# Designing an antibody Fv against MutS

The target is DNA mismatch repair protein MutS from Acidobacteriota, possibly a single domain of it.

Target sequence: MTEDEQPVELPIEDSIDLHTFAPRDIPDVVASYLEAAQEAGFEEVRIIHGRGIGVQKERVRGVLEKSALVEAFEEATPDRGGWGATVVRLARLRSS

Starting Fv, numbered sequentially along each chain: VH: EVQLVESGGGLVQPGGSLRLSCAASGFTFSKINMHWVRQAPGKGLEWVAGILGDFLDTYYADSVKGRFTISADTSKNTAYLQMNSLRAEDTAVYYCARYELGPNSLNVYWGQGTLVTVSS VL: DIQMTQSPSSLSASVGDRVTITCRASQDIDDDLAWYQQKPGKAPKLLISWGKTLQSGVPSRFSGSGSGTDFTLTISSLQPEDFATYYCQQYSELPLTFGQGTKVEIK

In silico complex, binder last:
Amino acid sequence: MTEDEQPVELPIEDSIDLHTFAPRDIPDVVASYLEAAQEAGFEEVRIIHGRGIGVQKERVRGVLEKSALVEAFEEATPDRGGWGATVVRLARLRSS
Amino acid sequence: EVQLVESGGGLVQPGGSLRLSCAASGFTFSKINMHWVRQAPGKGLEWVAGILGDFLDTYYADSVKGRFTISADTSKNTAYLQMNSLRAEDTAVYYCARYELGPNSLNVYWGQGTLVTVSS
Amino acid sequence: DIQMTQSPSSLSASVGDRVTITCRASQDIDDDLAWYQQKPGKAPKLLISWGKTLQSGVPSRFSGSGSGTDFTLTISSLQPEDFATYYCQQYSELPLTFGQGTKVEIK
């Protein structure tokens, strides 16, 4: 894995890979990511949680079900990550 | 009552093939989370393959990748393991297992196993 | 891959003894750990999930503890039906991996 060697702010992306986070931190990471992604204007994001028996997938879905930022979510199609990823449609920010 | 019944084991020569079946009953065959786990005589448990999710995604242990294929027929509530290019080290009792996972719960259901012997 | 190292590989004990079996994961698995009991000729039976959650129908003399990398299964007062082989298993990621087993034998 290639890492940045200097302190820079990385731009928010339309996907996040949860494999680099401790399992216990995943709910908070997902919640923070959703806030940042909505602020960045993404309408759809993809959360890559991995392919165990579904432990992290269930934890992610628990956060998504409770989030006011989430309009809908579904399992990714095989070409987008399949079992190991969840596609999330974000709620639109109010414009008026 | 949840029940898993494996079948299809037997004696086969090295290089041969077998197809194992795991018939499921007592639950709705949805939210697929099915696995094959094997146990060589006198040895521990080794995960072999899994089939997961709405799209039936498949995953394999390195020791069987390219030789074994896991599949499922949801209309028959049955999972399968096609085993090709069998080797002596594949000799084992093969169990199918269903993992039922919730946010704070886990149930694992096991069949009674089917013996595969790979021998000249 | 996550390696699971179980200790001891075997032990001899008497009815009524307190038995402790340990399991170490090669990386942090939070509490994604199961304990199984297996008797000869039978499929594994789930005793404990999430490191410490006792499964329905499992006697309260069984308990689990630990999180992260170090886990323990304890049988507080060994009974005749507890002579079996015990396995830990991580289910945090694929491939699913098991400890090598601990055979508990009658002394």

All structures here are modelled, and the effects on binding are predicted from them rather than measured.

## CDR-H2 and the surface around target Pro78

Given VH F55Y + Y59R, the Fv is predicted to bind better. VH Tyr55 keeps a ring against target Glu75, Thr77 and Pro78, though no longer Ala76. VH Arg59 only grazes target Arg51, where the tyrosine rested, and VL Leu94 gains a backbone hydrogen bond with that target arginine. Neither mutation can be credited alone, and this candidate becomes the working design.

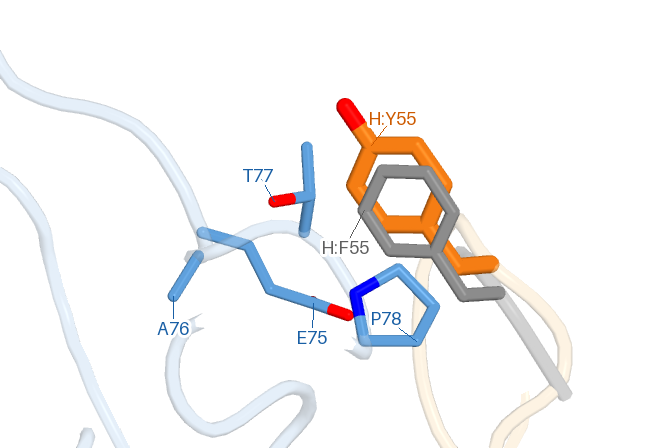
VH F55Y beside target Glu75, Thr77 and Pro78, with the old side chain gray, the new one orange and target residues blue. Only one of the repeated predictions is pictured each time, with dashes for its possible hydrogen bonds; the text follows the consensus of the predictions, so the two can differ.

For VH Y55V + R59M, the prediction is that binding goes down. VH Met59 settles against target Arg51, but VH Val55 reaches only Pro78 of the tyrosine's target partners. Valine may be too short to span this surface. The working design stays.

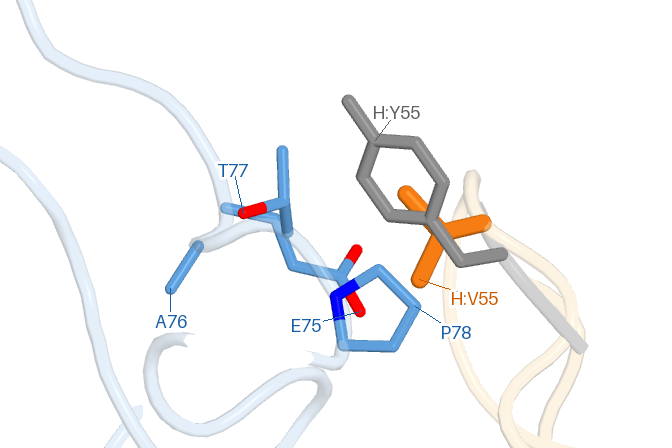
VH Y55V beside target Glu75, Thr77 and Pro78.

## Around target Ile53 and Trp83

VH I32L + L52Y is expected to make little difference to binding. VH position 32, in CDR-H1, only brushes target Trp83 either way. VH Tyr52 keeps the leucine's contact with target Trp83 and adds Ile53, a gain perhaps offset by contacts lost at VH Asp54 and VL Leu94. Neither mutation is kept.

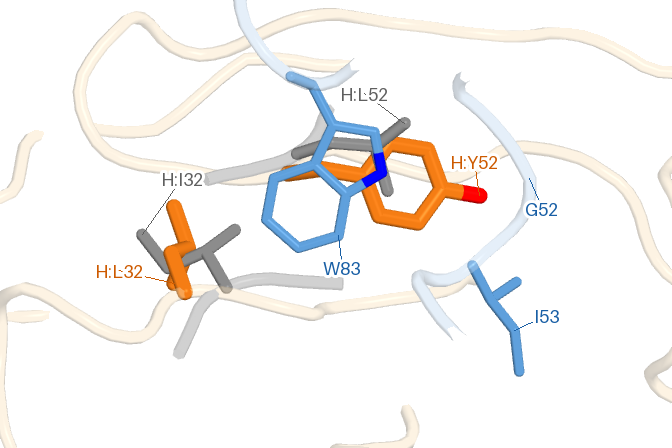
VH I32L + L52Y near target Gly52, Ile53 and Trp83.

With VH G53A + Y99F, the Fv is predicted to bind far worse. The candidate cannot be placed reliably on the target and is dropped. Alanine may crowd the spot where VH Gly53 skims target Glu75 and Trp83, while phenylalanine removes the hydroxyl of VH Tyr99, a CDR-H3 residue lying against target Ile53. Either could be responsible.

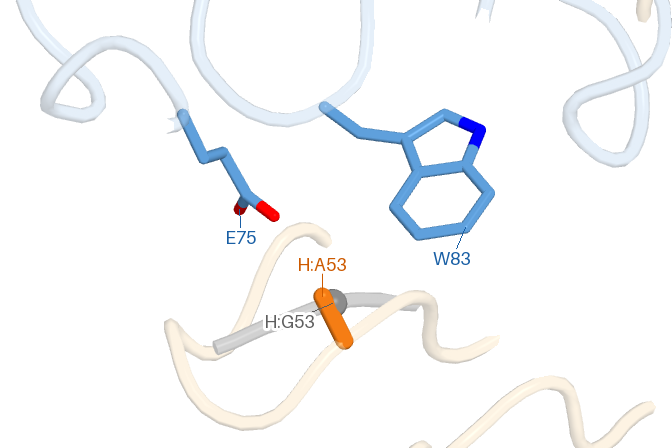
VH G53A laid onto the working design's pose, near target Glu75 and Trp83.

The call for VH N33I + VL W50M is that predicted binding falls. VH Asn33 hydrogen-bonds to the backbone of target Ile53; isoleucine's side chain cannot, and leans on target Trp83 instead. In CDR-L2, VL Met50 loses the tryptophan's contact with target Val55. Both losses plausibly matter, and the working design stands.

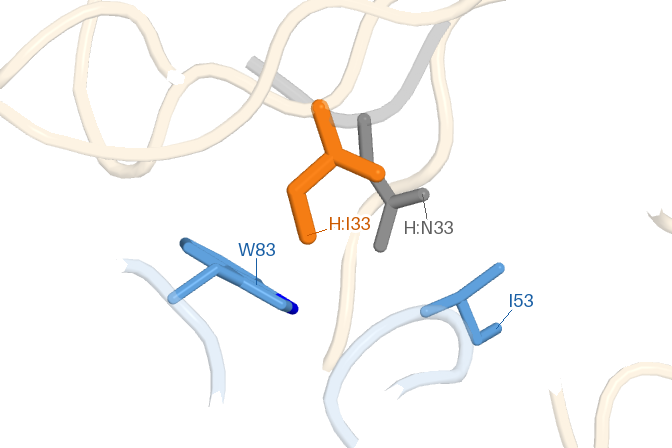
VH N33I near target Ile53 and Trp83.

VH D57F + VL L94R severely impairs modelled binding and is discarded. Beforehand, VH Asp57 touches target Trp83, and VL Leu94, in CDR-L3, meets target Arg51 and Gly52. No dependable bound arrangement emerges afterwards, so crowding by the new ring and repulsion from target Arg51 are only guesses.

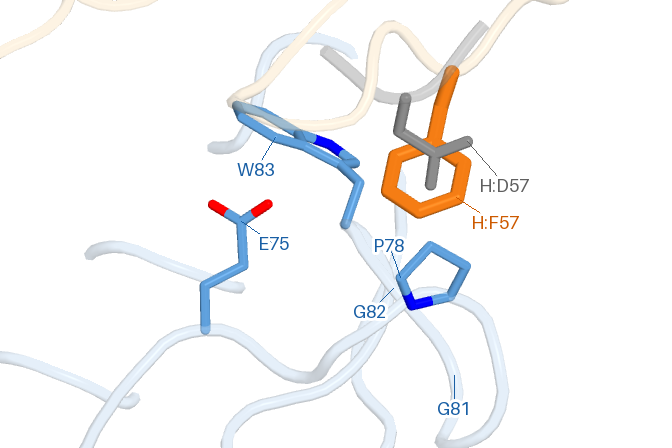
VH D57F near target Pro78, Gly82 and Trp83.

If given VH L52Y + VL E93S, the Fv is expected to bind about the same. VH Tyr52 contacts target Trp83 as leucine does. VL Ser93 gives up the glutamate's salt bridge with target Arg51, but VH Asp57 forms one instead, which may compensate. The working design is unchanged.

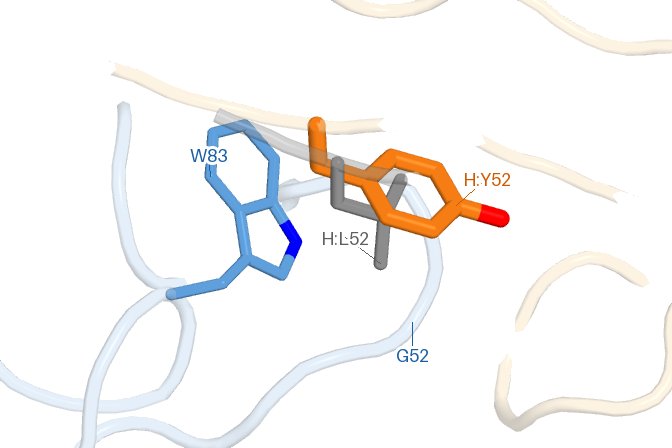
VH L52Y near target Gly52 and Trp83.

## CDR-H2 and CDR-H3

For VH D57E + N104Y, predicted binding is up. Where aspartate simply touches target Trp83, the longer VH Glu57 also hydrogen-bonds to its backbone and reaches Gly82, despite the like charge of target Glu75 nearby. In CDR-H3, VH Tyr104 replaces an asparagine with no steady partner and lies against target Arg59, as aromatic rings often do with arginine. Either may supply the gain, and both enter the working design.

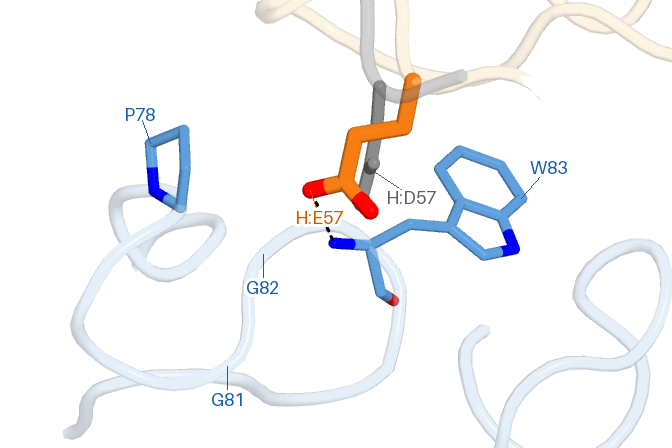
VH D57E near target Pro78, Gly82 and Trp83.

VH L52I + G102H is predicted to weaken binding and is not kept. VH position 52 still meets target Trp83, and VH position 102 still only grazes target Glu58. VH Lys31 comes near the like-charged target Arg61, but contacts at the mutated sites do not explain the decline.

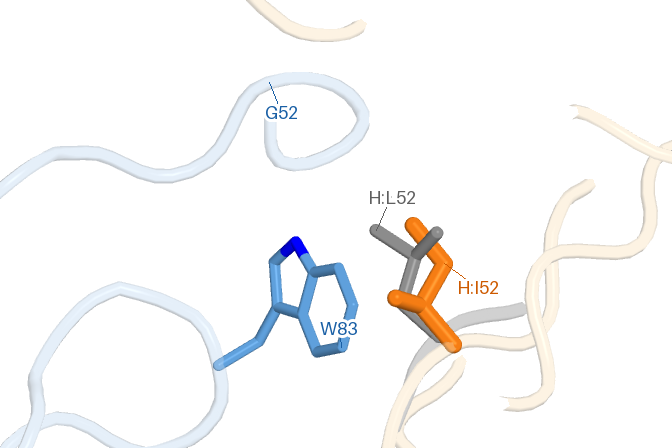
VH L52I near target Gly52 and Trp83.

Given VH Y55T + P103E, the Fv is expected to bind worse. VH Thr55 retains only a faint contact with target Glu75. VH Glu103 forms a salt bridge with target Lys66, but loses the proline's contact with target Glu58 and backbone hydrogen bond to Arg59. The new charge pairing apparently cannot cover these losses, so the working design stays.

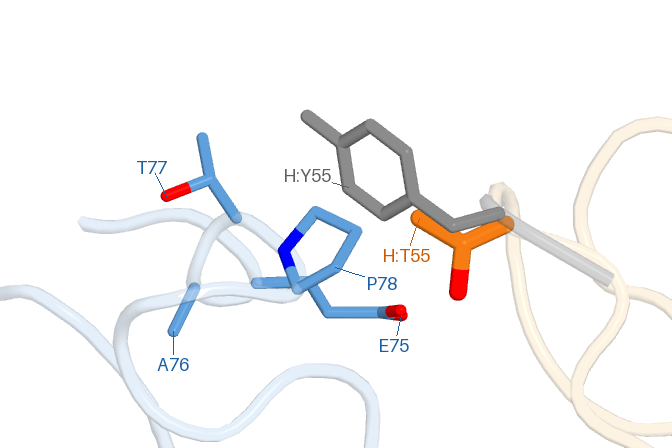
VH Y55T beside target Glu75, Thr77 and Pro78.

The prediction for VH L52I + Y55G is weaker binding, and the candidate is set aside. VH Ile52 still touches target Trp83, while VH Gly55 loses target Thr77 and Pro78 and scarcely reaches Glu75. The missing ring is a plausible cause, though L52I also appears in an earlier unfavorable candidate.

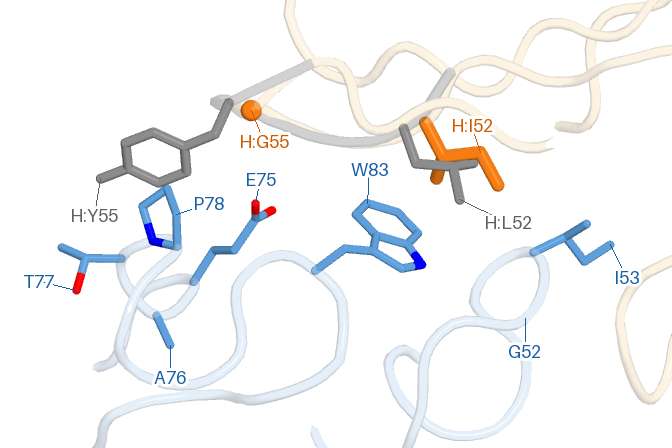
VH L52I + Y55G near target Glu75, Thr77, Pro78 and Trp83.

VH I32V + R59G impairs computed binding and is dropped. VH position 32 remains at the fringe of target Trp83. VH Gly59 removes a positive charge near target Arg51 and makes no lasting contact. That might be expected to relieve repulsion, so the contacts leave this result unexplained.

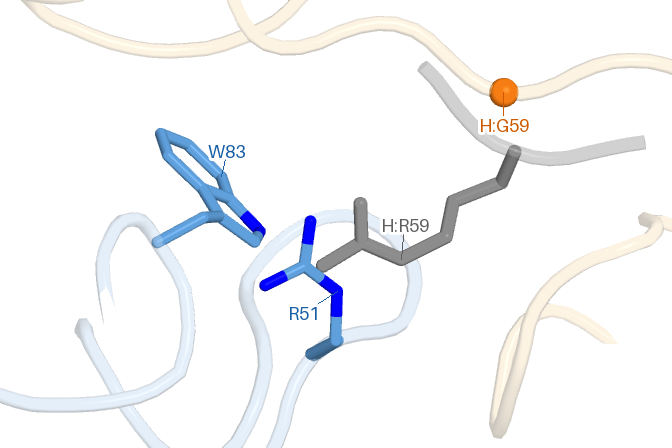
VH R59G near target Arg51 and Trp83.

## The CDR3 loops and their neighbors

With VH G102R + VL Y91W, the Fv is predicted to bind less well. VH Arg102, like the glycine, only brushes target Glu58. VL Tyr91 covers target Ile53 and Val55, whereas tryptophan keeps only Ile53, suggesting that the larger ring fits this hydrophobic patch less closely. The candidate is not adopted.

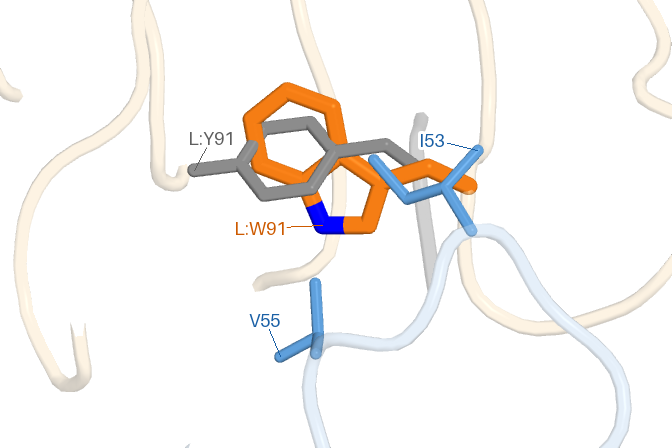
VL Y91W beside target Ile53 and Val55.

For VH P103V + VL L94Y, predicted binding is down. VL Tyr94 gains a hydrogen bond to the backbone of target Gly52 but loses the leucine's contact with Ile53. VH Val103 merely skims target Glu58 and Gly62, and the backbone bond to target Arg59 is gone. Proline may hold the loop in shape for that bond, which glutamate also loses. The working design stands.

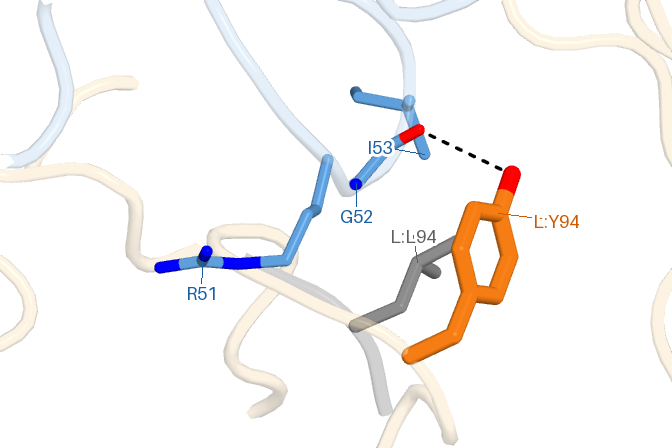
VL L94Y beside target Arg51, Gly52 and Ile53.

VH I32V + E57Y is expected to weaken binding and is not carried forward. VH Val32, like isoleucine, hardly reaches target Trp83. VH Tyr57 lies against target Arg51 and Trp83 but lacks the glutamate's Gly82 contact and hydrogen bond to the Trp83 backbone. That may be the cost, although I32V cannot be ruled out.

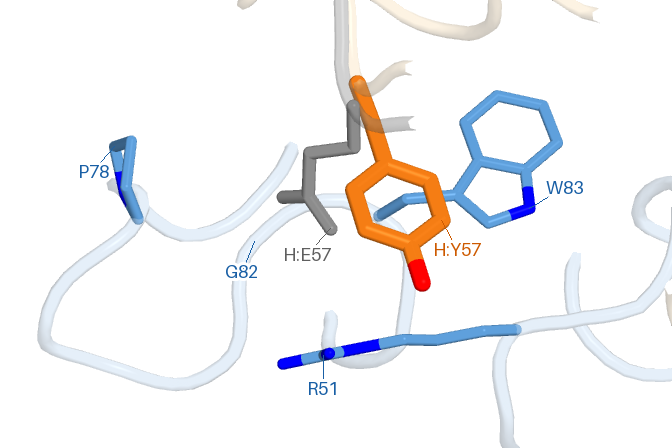
VH E57Y near target Arg51, Gly82 and Trp83.

If given VH L101P + G102R, the Fv is predicted to bind better. VH Pro101 keeps the leucine's contacts with target Ile53, Gly54 and Val55 and adds Glu58, while VH Leu106 now meets target Ile53. VH Arg102 only grazes target Val55 and Glu58. Proline may stiffen CDR-H3 in a fitting shape, but its effect is not isolated. Both mutations join the working design.

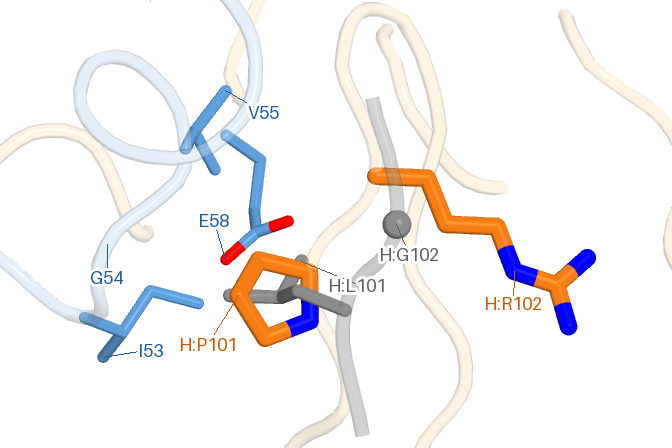
VH L101P + G102R beside target Ile53, Gly54, Val55 and Glu58.

## The whole interface

The best design carries VH F55Y + D57E + Y59R + L101P + G102R + N104Y, with VL unchanged. It is predicted to bind far better than the starting Fv, and confidence in its modelled interface is moderate.

Final Fv: VH: EVQLVESGGGLVQPGGSLRLSCAASGFTFSKINMHWVRQAPGKGLEWVAGILGDYLETRYADSVKGRFTISADTSKNTAYLQMNSLRAEDTAVYYCARYEPRPYSLNVYWGQGTLVTVSS VL: DIQMTQSPSSLSASVGDRVTITCRASQDIDDDLAWYQQKPGKAPKLLISWGKTLQSGVPSRFSGSGSGTDFTLTISSLQPEDFATYYCQQYSELPLTFGQGTKVEIK

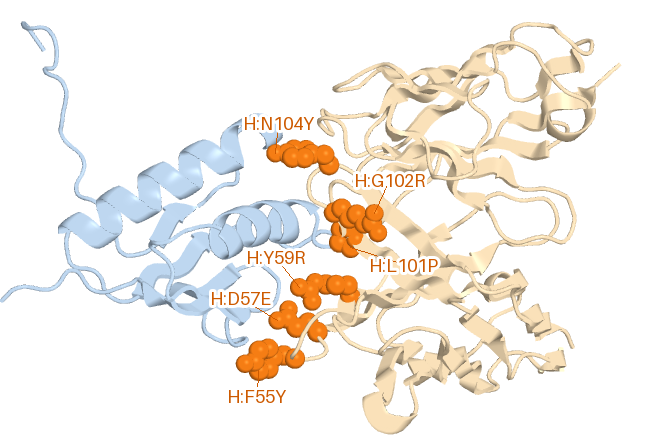
The final complex, with the target pale blue, the Fv pale orange and side chains that differ from the start as orange spheres.

Because mutations come in pairs, preferences at single positions are inferences. The predictions favor nonpolar and aromatic cover over target Ile53 and Val55, supplied by VH Tyr99, Pro101 and Leu106 and VL Tyr91 and Leu96, with VH Asn33 bonding to the target backbone. In CDR-H2, they favor an aromatic ring at VH 55 across target Glu75, Thr77 and Pro78. Target Trp83 suits leucine or tyrosine at VH 52 and a hydrogen-bonding glutamate at VH 57. Around target Arg59, the favored set is a rigid VH Pro103, an aromatic VH Tyr104 and an acidic VL Asp32.

The predictions disfavor candidates with small residues at VH 55, isoleucine at VH 33 or 52, tryptophan at VL 91, or a replacement for VH Pro103. The pairs they most strongly advise against are VH G53A + Y99F and VH D57F + VL L94R.